Researcher: The starting design is a 93-residue helical minibinder, and its target is a bacteriocin immunity protein from Gemella, or possibly one domain of it.

The target sequence is: MFNYSPKEEEILIDLYNLILDKEVGIKERELYKKAILLIEKENEYYEAVLFQLAPALAYLARQKSISSNGGIFMTKISRFTNNSIGFYLFDSILKK

The starting design is: SQDAKAIIKFLKNQIKKLEEDKAGALDSIRKLKKPFKDDEELDKKFDELIDLVIEYAEVESKGDDDAKEKKKEIKEKAEDVVDEIEEELEKLN

A model of the two together, with the target as the first chain:
Amino acid sequence: MFNYSPKEEEILIDLYNLILDKEVGIKERELYKKAILLIEKENEYYEAVLFQLAPALAYLARQKSISSNGGIFMTKISRFTNNSIGFYLFDSILKK
Amino acid sequence: SQDAKAIIKFLKNQIKKLEEDKAGALDSIRKLKKPFKDDEELDKKFDELIDLVIEYAEVESKGDDDAKEKKKEIKEKAEDVVDEIEEELEKLN
């Protein structure tokens, strides 16, 4: 917790706000919950998580299944879509 | 101690505010957790509290016929967790 940079903390705050957003759908919310779990409990570096979360959100957006605030967040982290290694950390959520 | 009483009063206020400001309540609880990260039991109790706030939001978003009753139950569970946090804080004195 005390080791998070200001940029990392900003991302965590964004993710928590998205989880609390009533307009965020079930799959989208599960993506954010998984991302938080990976960062806070699995000690994954947040940019490594964003490299998979961004393409997962893009996939969901192409199916017209992303909230307005999720779209804003996706734009904020859009630089992470350019180096996609897929979104295998999120496959179980998206393929339900 | 006096610090424990202040923490508990603060946490109870955040639970009361969930319908008005879930994001503010969650953020405040996350920040208050930080000093206790190395206390395994307290860290766990704060995580339980955070999970209940998230569950509150999920129940609200789903909007089932029993959402009001579920939200009430979640707030009651959150108050129980705050009582457990108080018990753990008293052990530190």

How does it sit on the target?

Modeller: It has no placement that can be trusted. All the structures and binding effects we discuss are computed predictions, not laboratory measurements. Each round mutates the best design so far, the incumbent, and is judged against it.

Researcher: Does Leu26Val, in the binder's second helix, gain or lose affinity relative to the start?

Modeller: It gains a great deal of predicted affinity and becomes the incumbent. The binder now takes a defined position, with its Val26 against target Tyr16 and Leu20. Both side chains are hydrophobic, so I infer that the shorter valine fits this patch better and lets the helix settle.

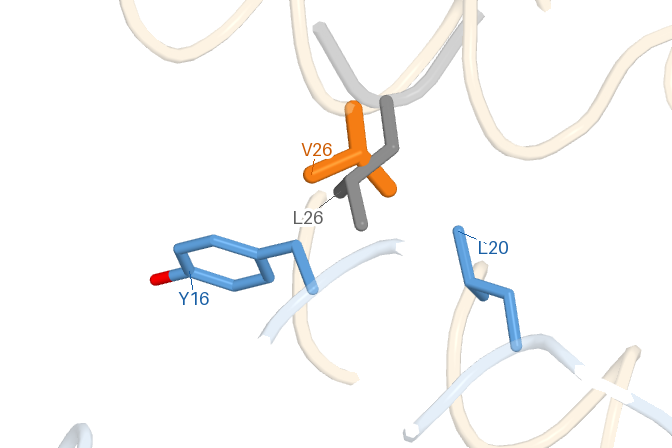
Binder Leu26Val beside target Tyr16 and Leu20, with the old side chain gray, the new one orange and target residues blue. Here and below, any dashes link polar atoms that lie close in one sampled model; the text follows the consensus of the predictions, so the two can differ.

Researcher: How does Ser61Ala, in the third helix, compare with the incumbent?

Modeller: It is predicted to outperform it, and is kept. Binder Ser61 lies against target Lys22 and hydrogen-bonds to its backbone. Alanine gives up the bond but keeps the packing, and its stronger preference for a helix may outweigh that loss.

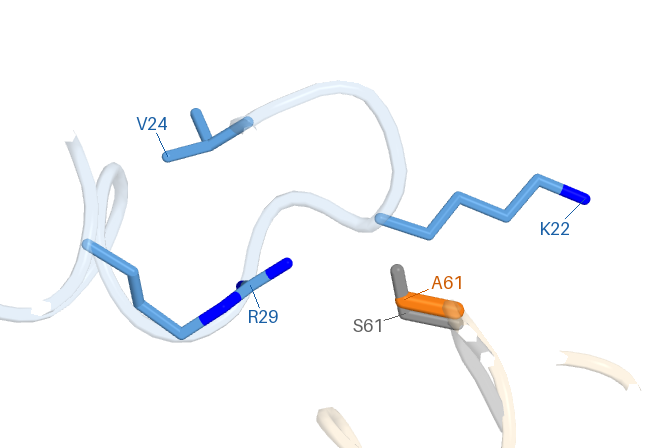
Binder Ser61Ala with target Lys22, Val24 and Arg29.

Researcher: Which way does Arg30Tyr, in the second helix, shift affinity?

Modeller: Sharply downward, in the prediction. Binder Arg30 forms salt bridges with target Glu9 and Glu40 while resting on target Tyr16. Neutral tyrosine cannot make those bridges, which may be why the binder no longer finds a reliable position.

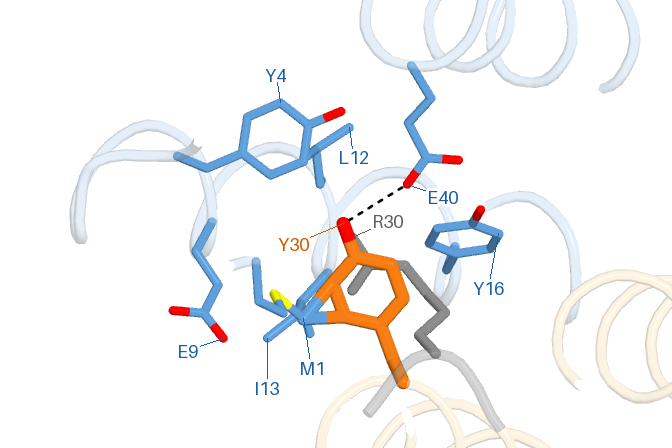
Binder Arg30Tyr amid target residues including Glu9, Tyr16 and Glu40.

Researcher: Do Arg30Leu and Lys34Phe, both in that helix, improve or compromise recognition?

Modeller: Predicted recognition is severely compromised, and the placement becomes uncertain. Binder Lys34 has no lasting target contact to lose, whereas leucine at 30 removes the charge that pairs with the target's glutamates. I suspect that loss, though this round doesn't separate the mutations.

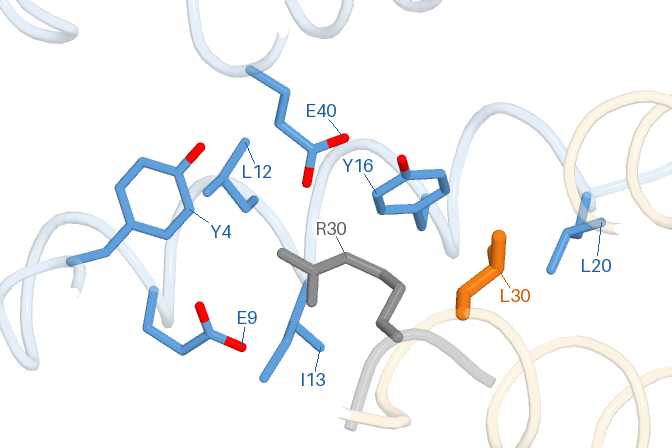
Binder Arg30Leu, overlaid on the earlier design's pose, near target Glu9, Tyr16 and Glu40.

Researcher: Would Arg30Phe alone outcompete the incumbent?

Modeller: No, it is expected to lose heavily. A phenyl ring could in principle replace arginine's packing on target Tyr16, but it offers no charge to target Glu9 and Glu40, and no dependable pose emerges. Hydrophobic bulk seems a poor substitute for the salt bridges.

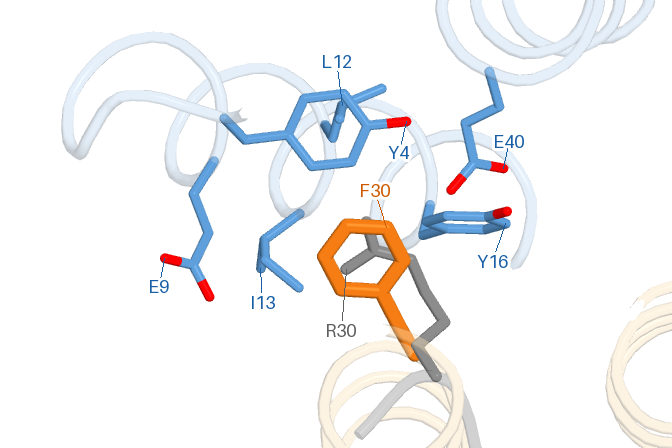
Binder Arg30Phe with nearby target residues including Glu9, Tyr16 and Glu40.

Researcher: Does Ala61Glu, in the third helix, gain or lose affinity?

Modeller: It loses much predicted affinity. Binder Ala61 touches target Lys22, so one might expect glutamate to form a salt bridge, yet the pose becomes unreliable. Perhaps this spot approaches the target too closely for a longer, charged side chain.

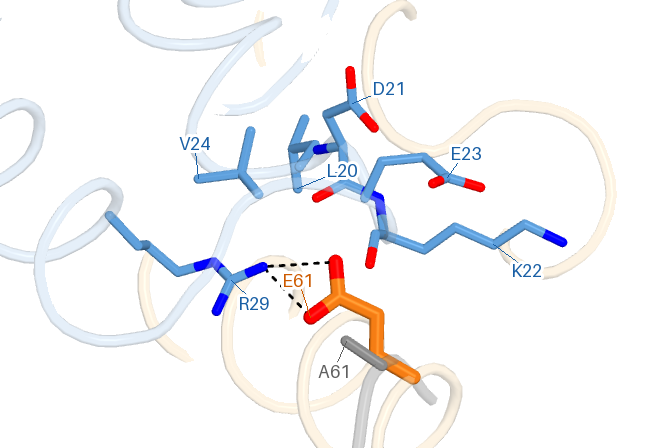
Binder Ala61Glu with target Leu20 through Val24 and Arg29.

Researcher: How does Ala57Ile, a turn earlier, compare with the incumbent?

Modeller: It falls far short in modelled affinity. Binder Ala57 sits against target Leu20, and with isoleucine the binder has no settled placement. The chemistry is still hydrophobic, so the likely problem is a branched side chain where only a methyl fits.

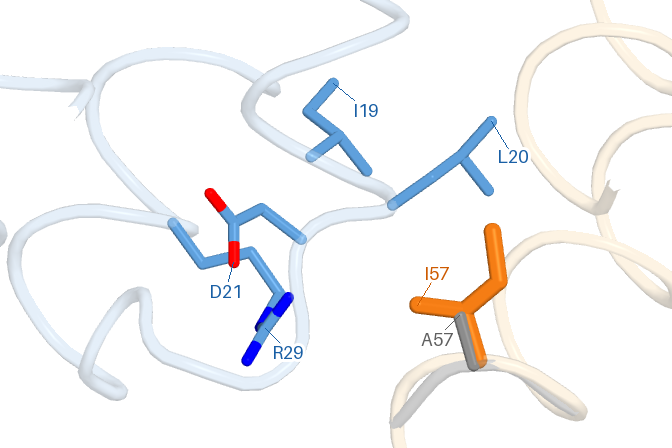
Binder Ala57Ile, overlaid on the earlier design's pose, with target Ile19, Leu20, Asp21 and Arg29.

Researcher: In which direction does Val26Trp, in the second helix, move affinity?

Modeller: Downward, by prediction. Tryptophan keeps valine's contacts with target Tyr16 and Leu20 and also reaches target Ile13. However, binder Arg30 loses its packing on target Tyr16 and its bridge to target Glu40. The big ring seems to disturb its neighbour, and relief of a like-charge approach between binder Glu58 and target Glu30 apparently doesn't compensate.

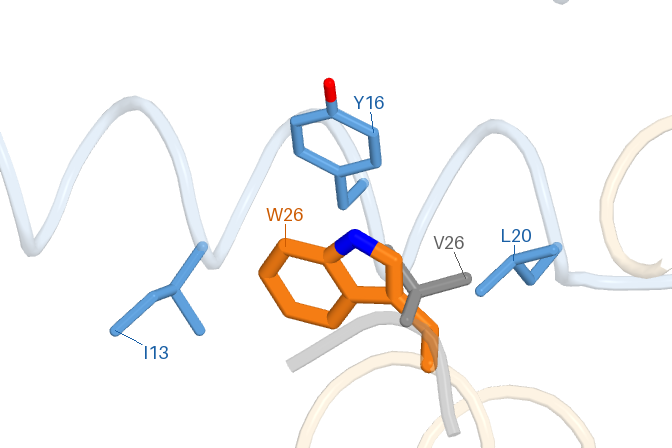
Binder Val26Trp with target Ile13, Tyr16 and Leu20.

Researcher: Do Ala57Phe and Ala61Trp, together in the third helix, improve or compromise recognition?

Modeller: They badly compromise modelled recognition. Binder Trp61 extends beyond target Lys22 to target Leu20 and Arg29, and binder Lys34 gains a bridge to target Glu9. But binder position 57 loses its hold on target Leu20, and binder Glu58 leaves target Arg29 and Glu30. The rings may keep the helix from seating properly, though neither can be blamed alone.

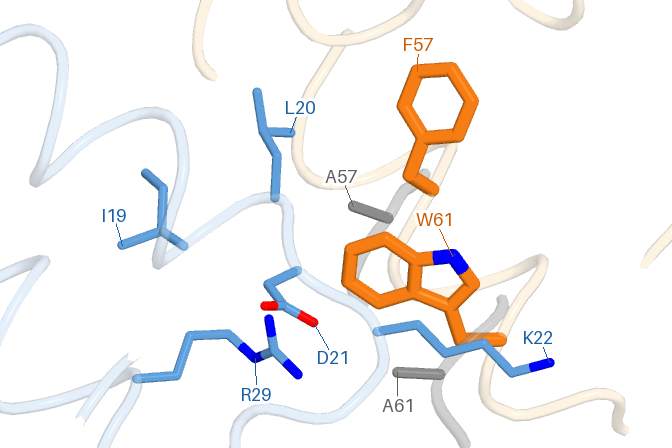
Binder Ala57Phe and Ala61Trp with target Ile19 through Lys22 and Arg29.

Researcher: Would Val53Leu, in the same helix, outcompete the incumbent?

Modeller: No, it is predicted to lose. Either side chain only grazes target Leu20, so the contacts don't explain the drop.

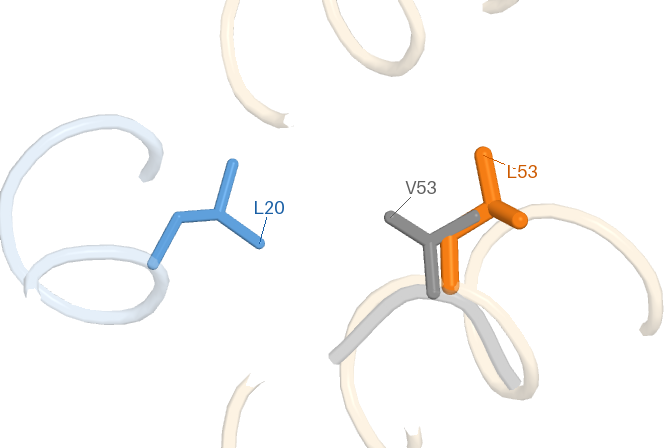
Binder Val53Leu beside target Leu20.

Researcher: Is affinity gained or lost with Asp27Met in the second helix plus Ile50Val and Ile54Phe in the third?

Modeller: The computed loss is large. In the incumbent, binder Asp27 brushes target Ile13, binder Ile50 brushes target Tyr16, and binder Ile54 rests on target Ile19. The variant cannot be placed reliably. Crowding by phenylalanine is plausible, but any of the mutations could contribute.

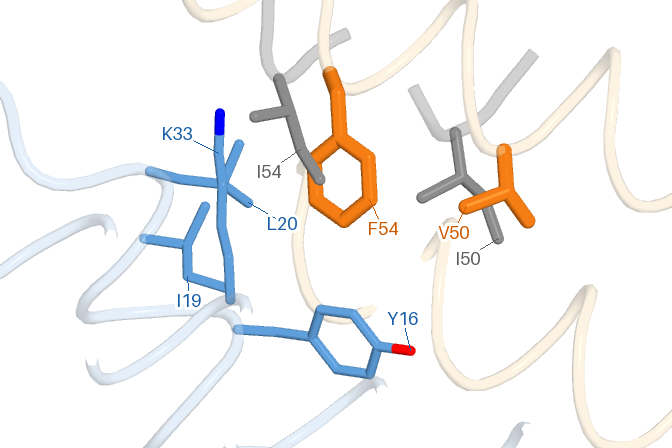
Binder Ile54Phe and Ile50Val with target Tyr16, Ile19, Leu20 and Lys33.

Researcher: How does Asp39Asn, in a binder loop, compare?

Modeller: It closely matches the incumbent in predicted affinity and isn't kept. Neither residue has a persistent target contact, so removing this charge seems to matter little.

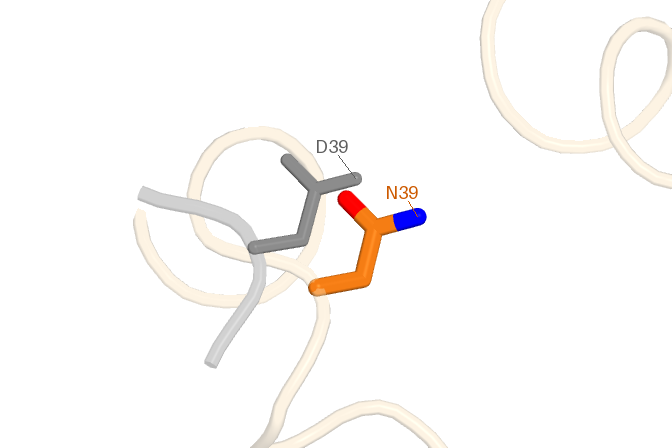
Binder Asp39Asn, with no target residue close enough to draw.

Researcher: Which way does Ile54Leu, in the third helix, shift affinity?

Modeller: Predicted affinity drops. Leucine keeps the contact with target Ile19 and adds target Tyr16 and Leu20, while binder Ile50 also settles against that tyrosine. The added contacts don't account for a loss, though isoleucine's branching may suit the space better.

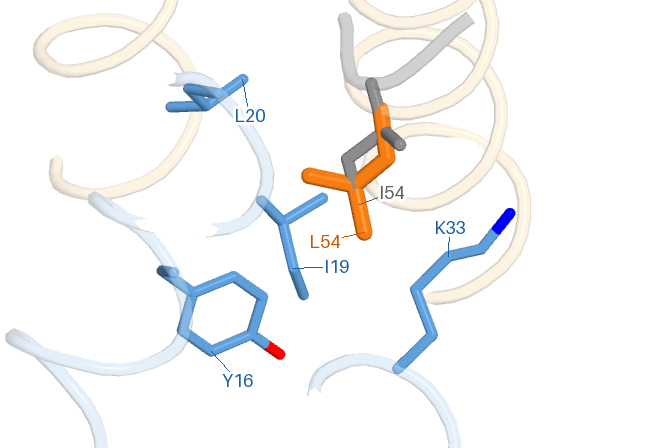
Binder Ile54Leu with target Tyr16, Ile19, Leu20 and Lys33.

Researcher: Do Ala23Arg and Arg30Ala in the second helix, with Ile54Val in the third, improve or compromise recognition?

Modeller: Recognition is predicted to suffer greatly, with no trustworthy pose. Binder Ala23, which lightly touches target Asn17 and Leu20, becomes bulky, binder Ile54 shrinks beside target Ile19, and binder Arg30's salt-bridging group disappears. The last change fits the other losses at position 30, but its share isn't isolated here.

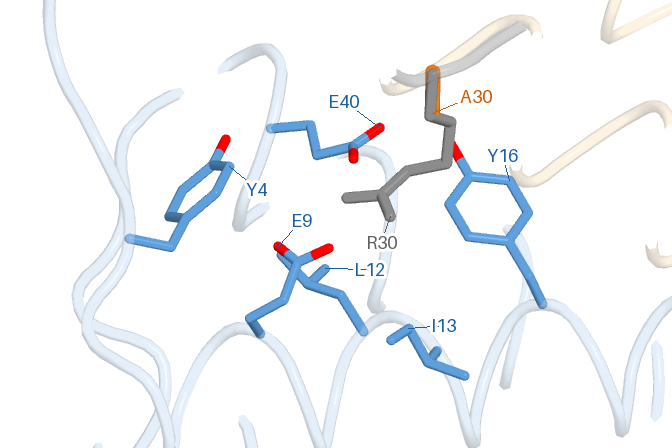
Binder Arg30Ala, overlaid on the earlier design's pose, near target Glu9, Tyr16 and Glu40.

Researcher: Would Phe10Ile in the first helix with Phe46Leu in the third outcompete the incumbent?

Modeller: Yes, it is expected to, and both mutations carry forward. Neither position holds a target contact before or after, so the contacts offer no explanation. Smaller hydrophobic residues might adjust how the binder's own helices fit together.

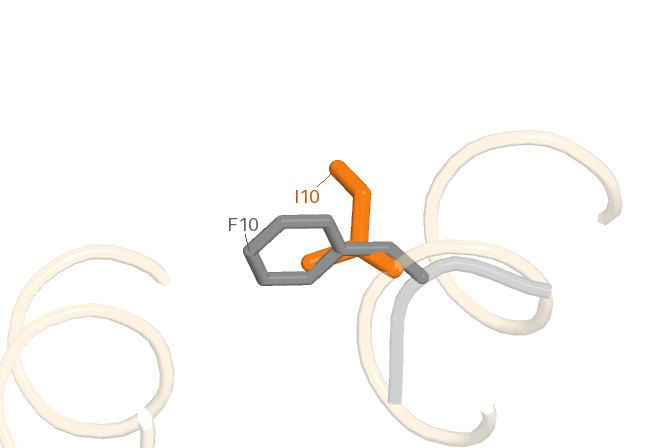
Binder Phe10Ile, with no target residue near enough to show.

Researcher: Do Ala23His and Lys34Trp in the second helix, with Glu58Tyr in the third, gain or lose affinity?

Modeller: They lose heavily in the prediction. Binder His23 firms up alanine's light touch on target Asn17 and Leu20. Binder Trp34 lies against target Met1, Phe2 and Asn3, where lysine only skims Phe2. Binder Tyr58 meets target Ile26 but gives up glutamate's packing on target Arg29 and its salt bridge to target Lys33. The new packing may not repay that loss, although the mutations can't be judged separately.

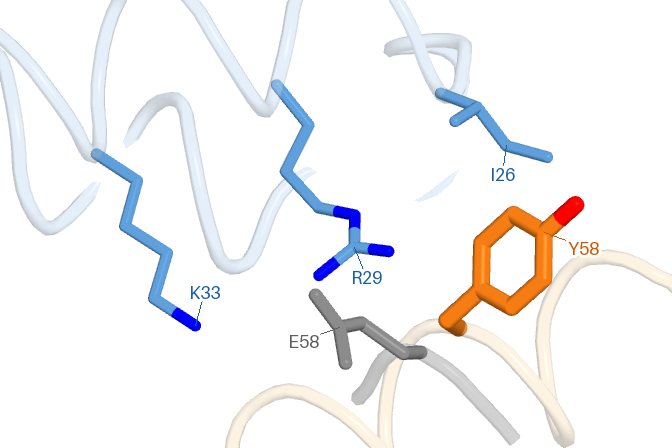
Binder Glu58Tyr with target Ile26, Arg29 and Lys33.

Researcher: How does Val26Met in the second helix with Asp43Ala in the third compare?

Modeller: It falls short of the incumbent's predicted affinity. Methionine touches target Tyr16 and Leu20 just as valine does, while alanine removes binder Asp43's salt bridge to target Lys41. The missing bridge, the longer side chain at 26, or both could be responsible.

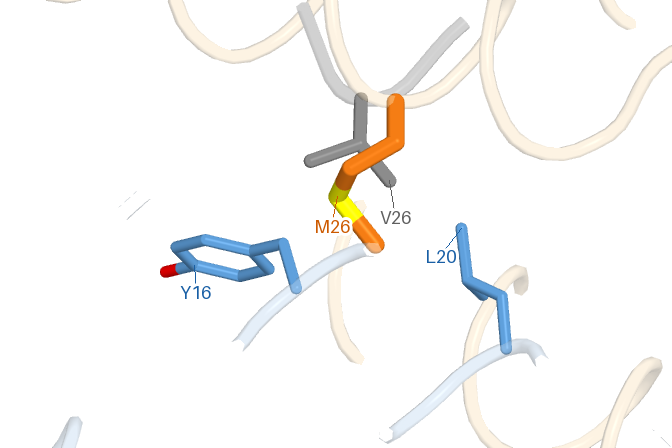
Binder Val26Met with target Tyr16 and Leu20.

Researcher: Which way does affinity move with Glu20Val in the binder's first helix, Pro35Gln in its second and Asp39Ser in the loop?

Modeller: Upward, by prediction, and all are kept. None of these positions steadily touches the target before or after, but binder Lys34 gains a salt bridge to target Glu9. Replacing the adjacent proline could steady the helix, though no single mutation can take the credit.

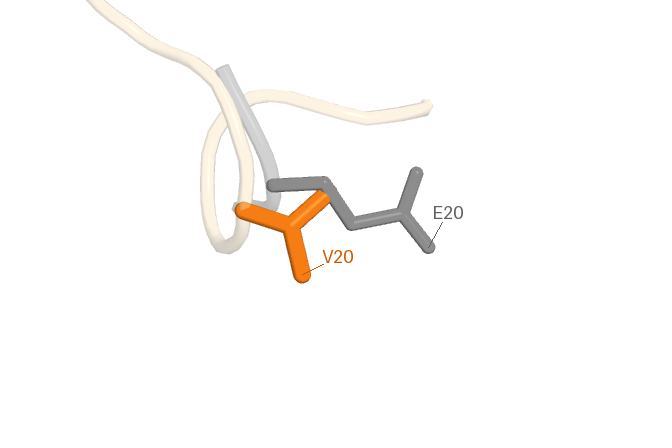
Binder Glu20Val, with no target residue within drawing range.

Researcher: Which design is best overall?

Modeller: This last incumbent, which is predicted to bind far better than the start and has a confidently modelled interface. It carries Phe10Ile, Glu20Val, Leu26Val, Pro35Gln, Asp39Ser, Phe46Leu and Ser61Ala.

Its sequence is: SQDAKAIIKILKNQIKKLEVDKAGAVDSIRKLKKQFKDSEELDKKLDELIDLVIEYAEVEAKGDDDAKEKKKEIKEKAEDVVDEIEEELEKLN

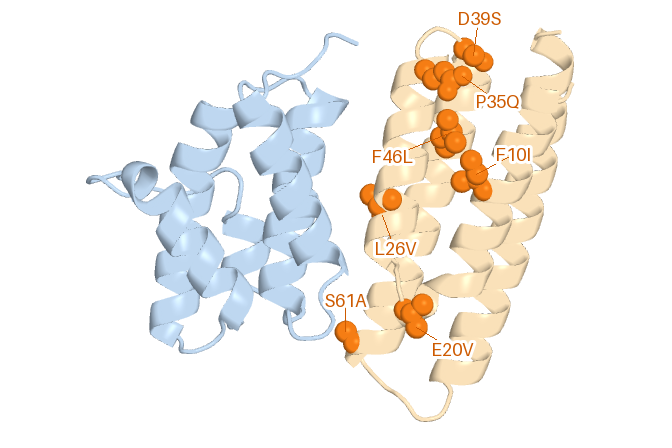
The whole final complex, with the target pale blue, the binder pale orange and side chains that differ from the start as orange spheres.

Researcher: What does this target want from a binder?

Modeller: The predictions favor compact hydrophobic side chains on the binder's second and third helices. Binder Val26 covers target Tyr16 and Leu20, and binder Ile54 meets target Ile19 and Lys33. Binder Ala57 and Lys22 also rest on target Leu20, while binder Ala61 meets the target's own Lys22.

Around that patch, they favor complementary charges, above all binder Arg30, which bridges target Glu9 and Glu40 and lies on target Tyr16. Binder Lys34 pairs with target Glu9, binder Asp47 with target Lys41, and binder Glu58 with target Lys33 while leaning on target Arg29. Like charges remain close between binder Lys33 and target Lys41, and between binder Glu58 and target Glu30, at an unknown cost.

On the binder, the predictions argue against neutral replacements for Arg30, larger side chains at 26, 57 and 61, and leucine at 53 or 54. Changes away from the interface can help, whereas extra contacts from bulky residues tend to come with lower predicted affinity.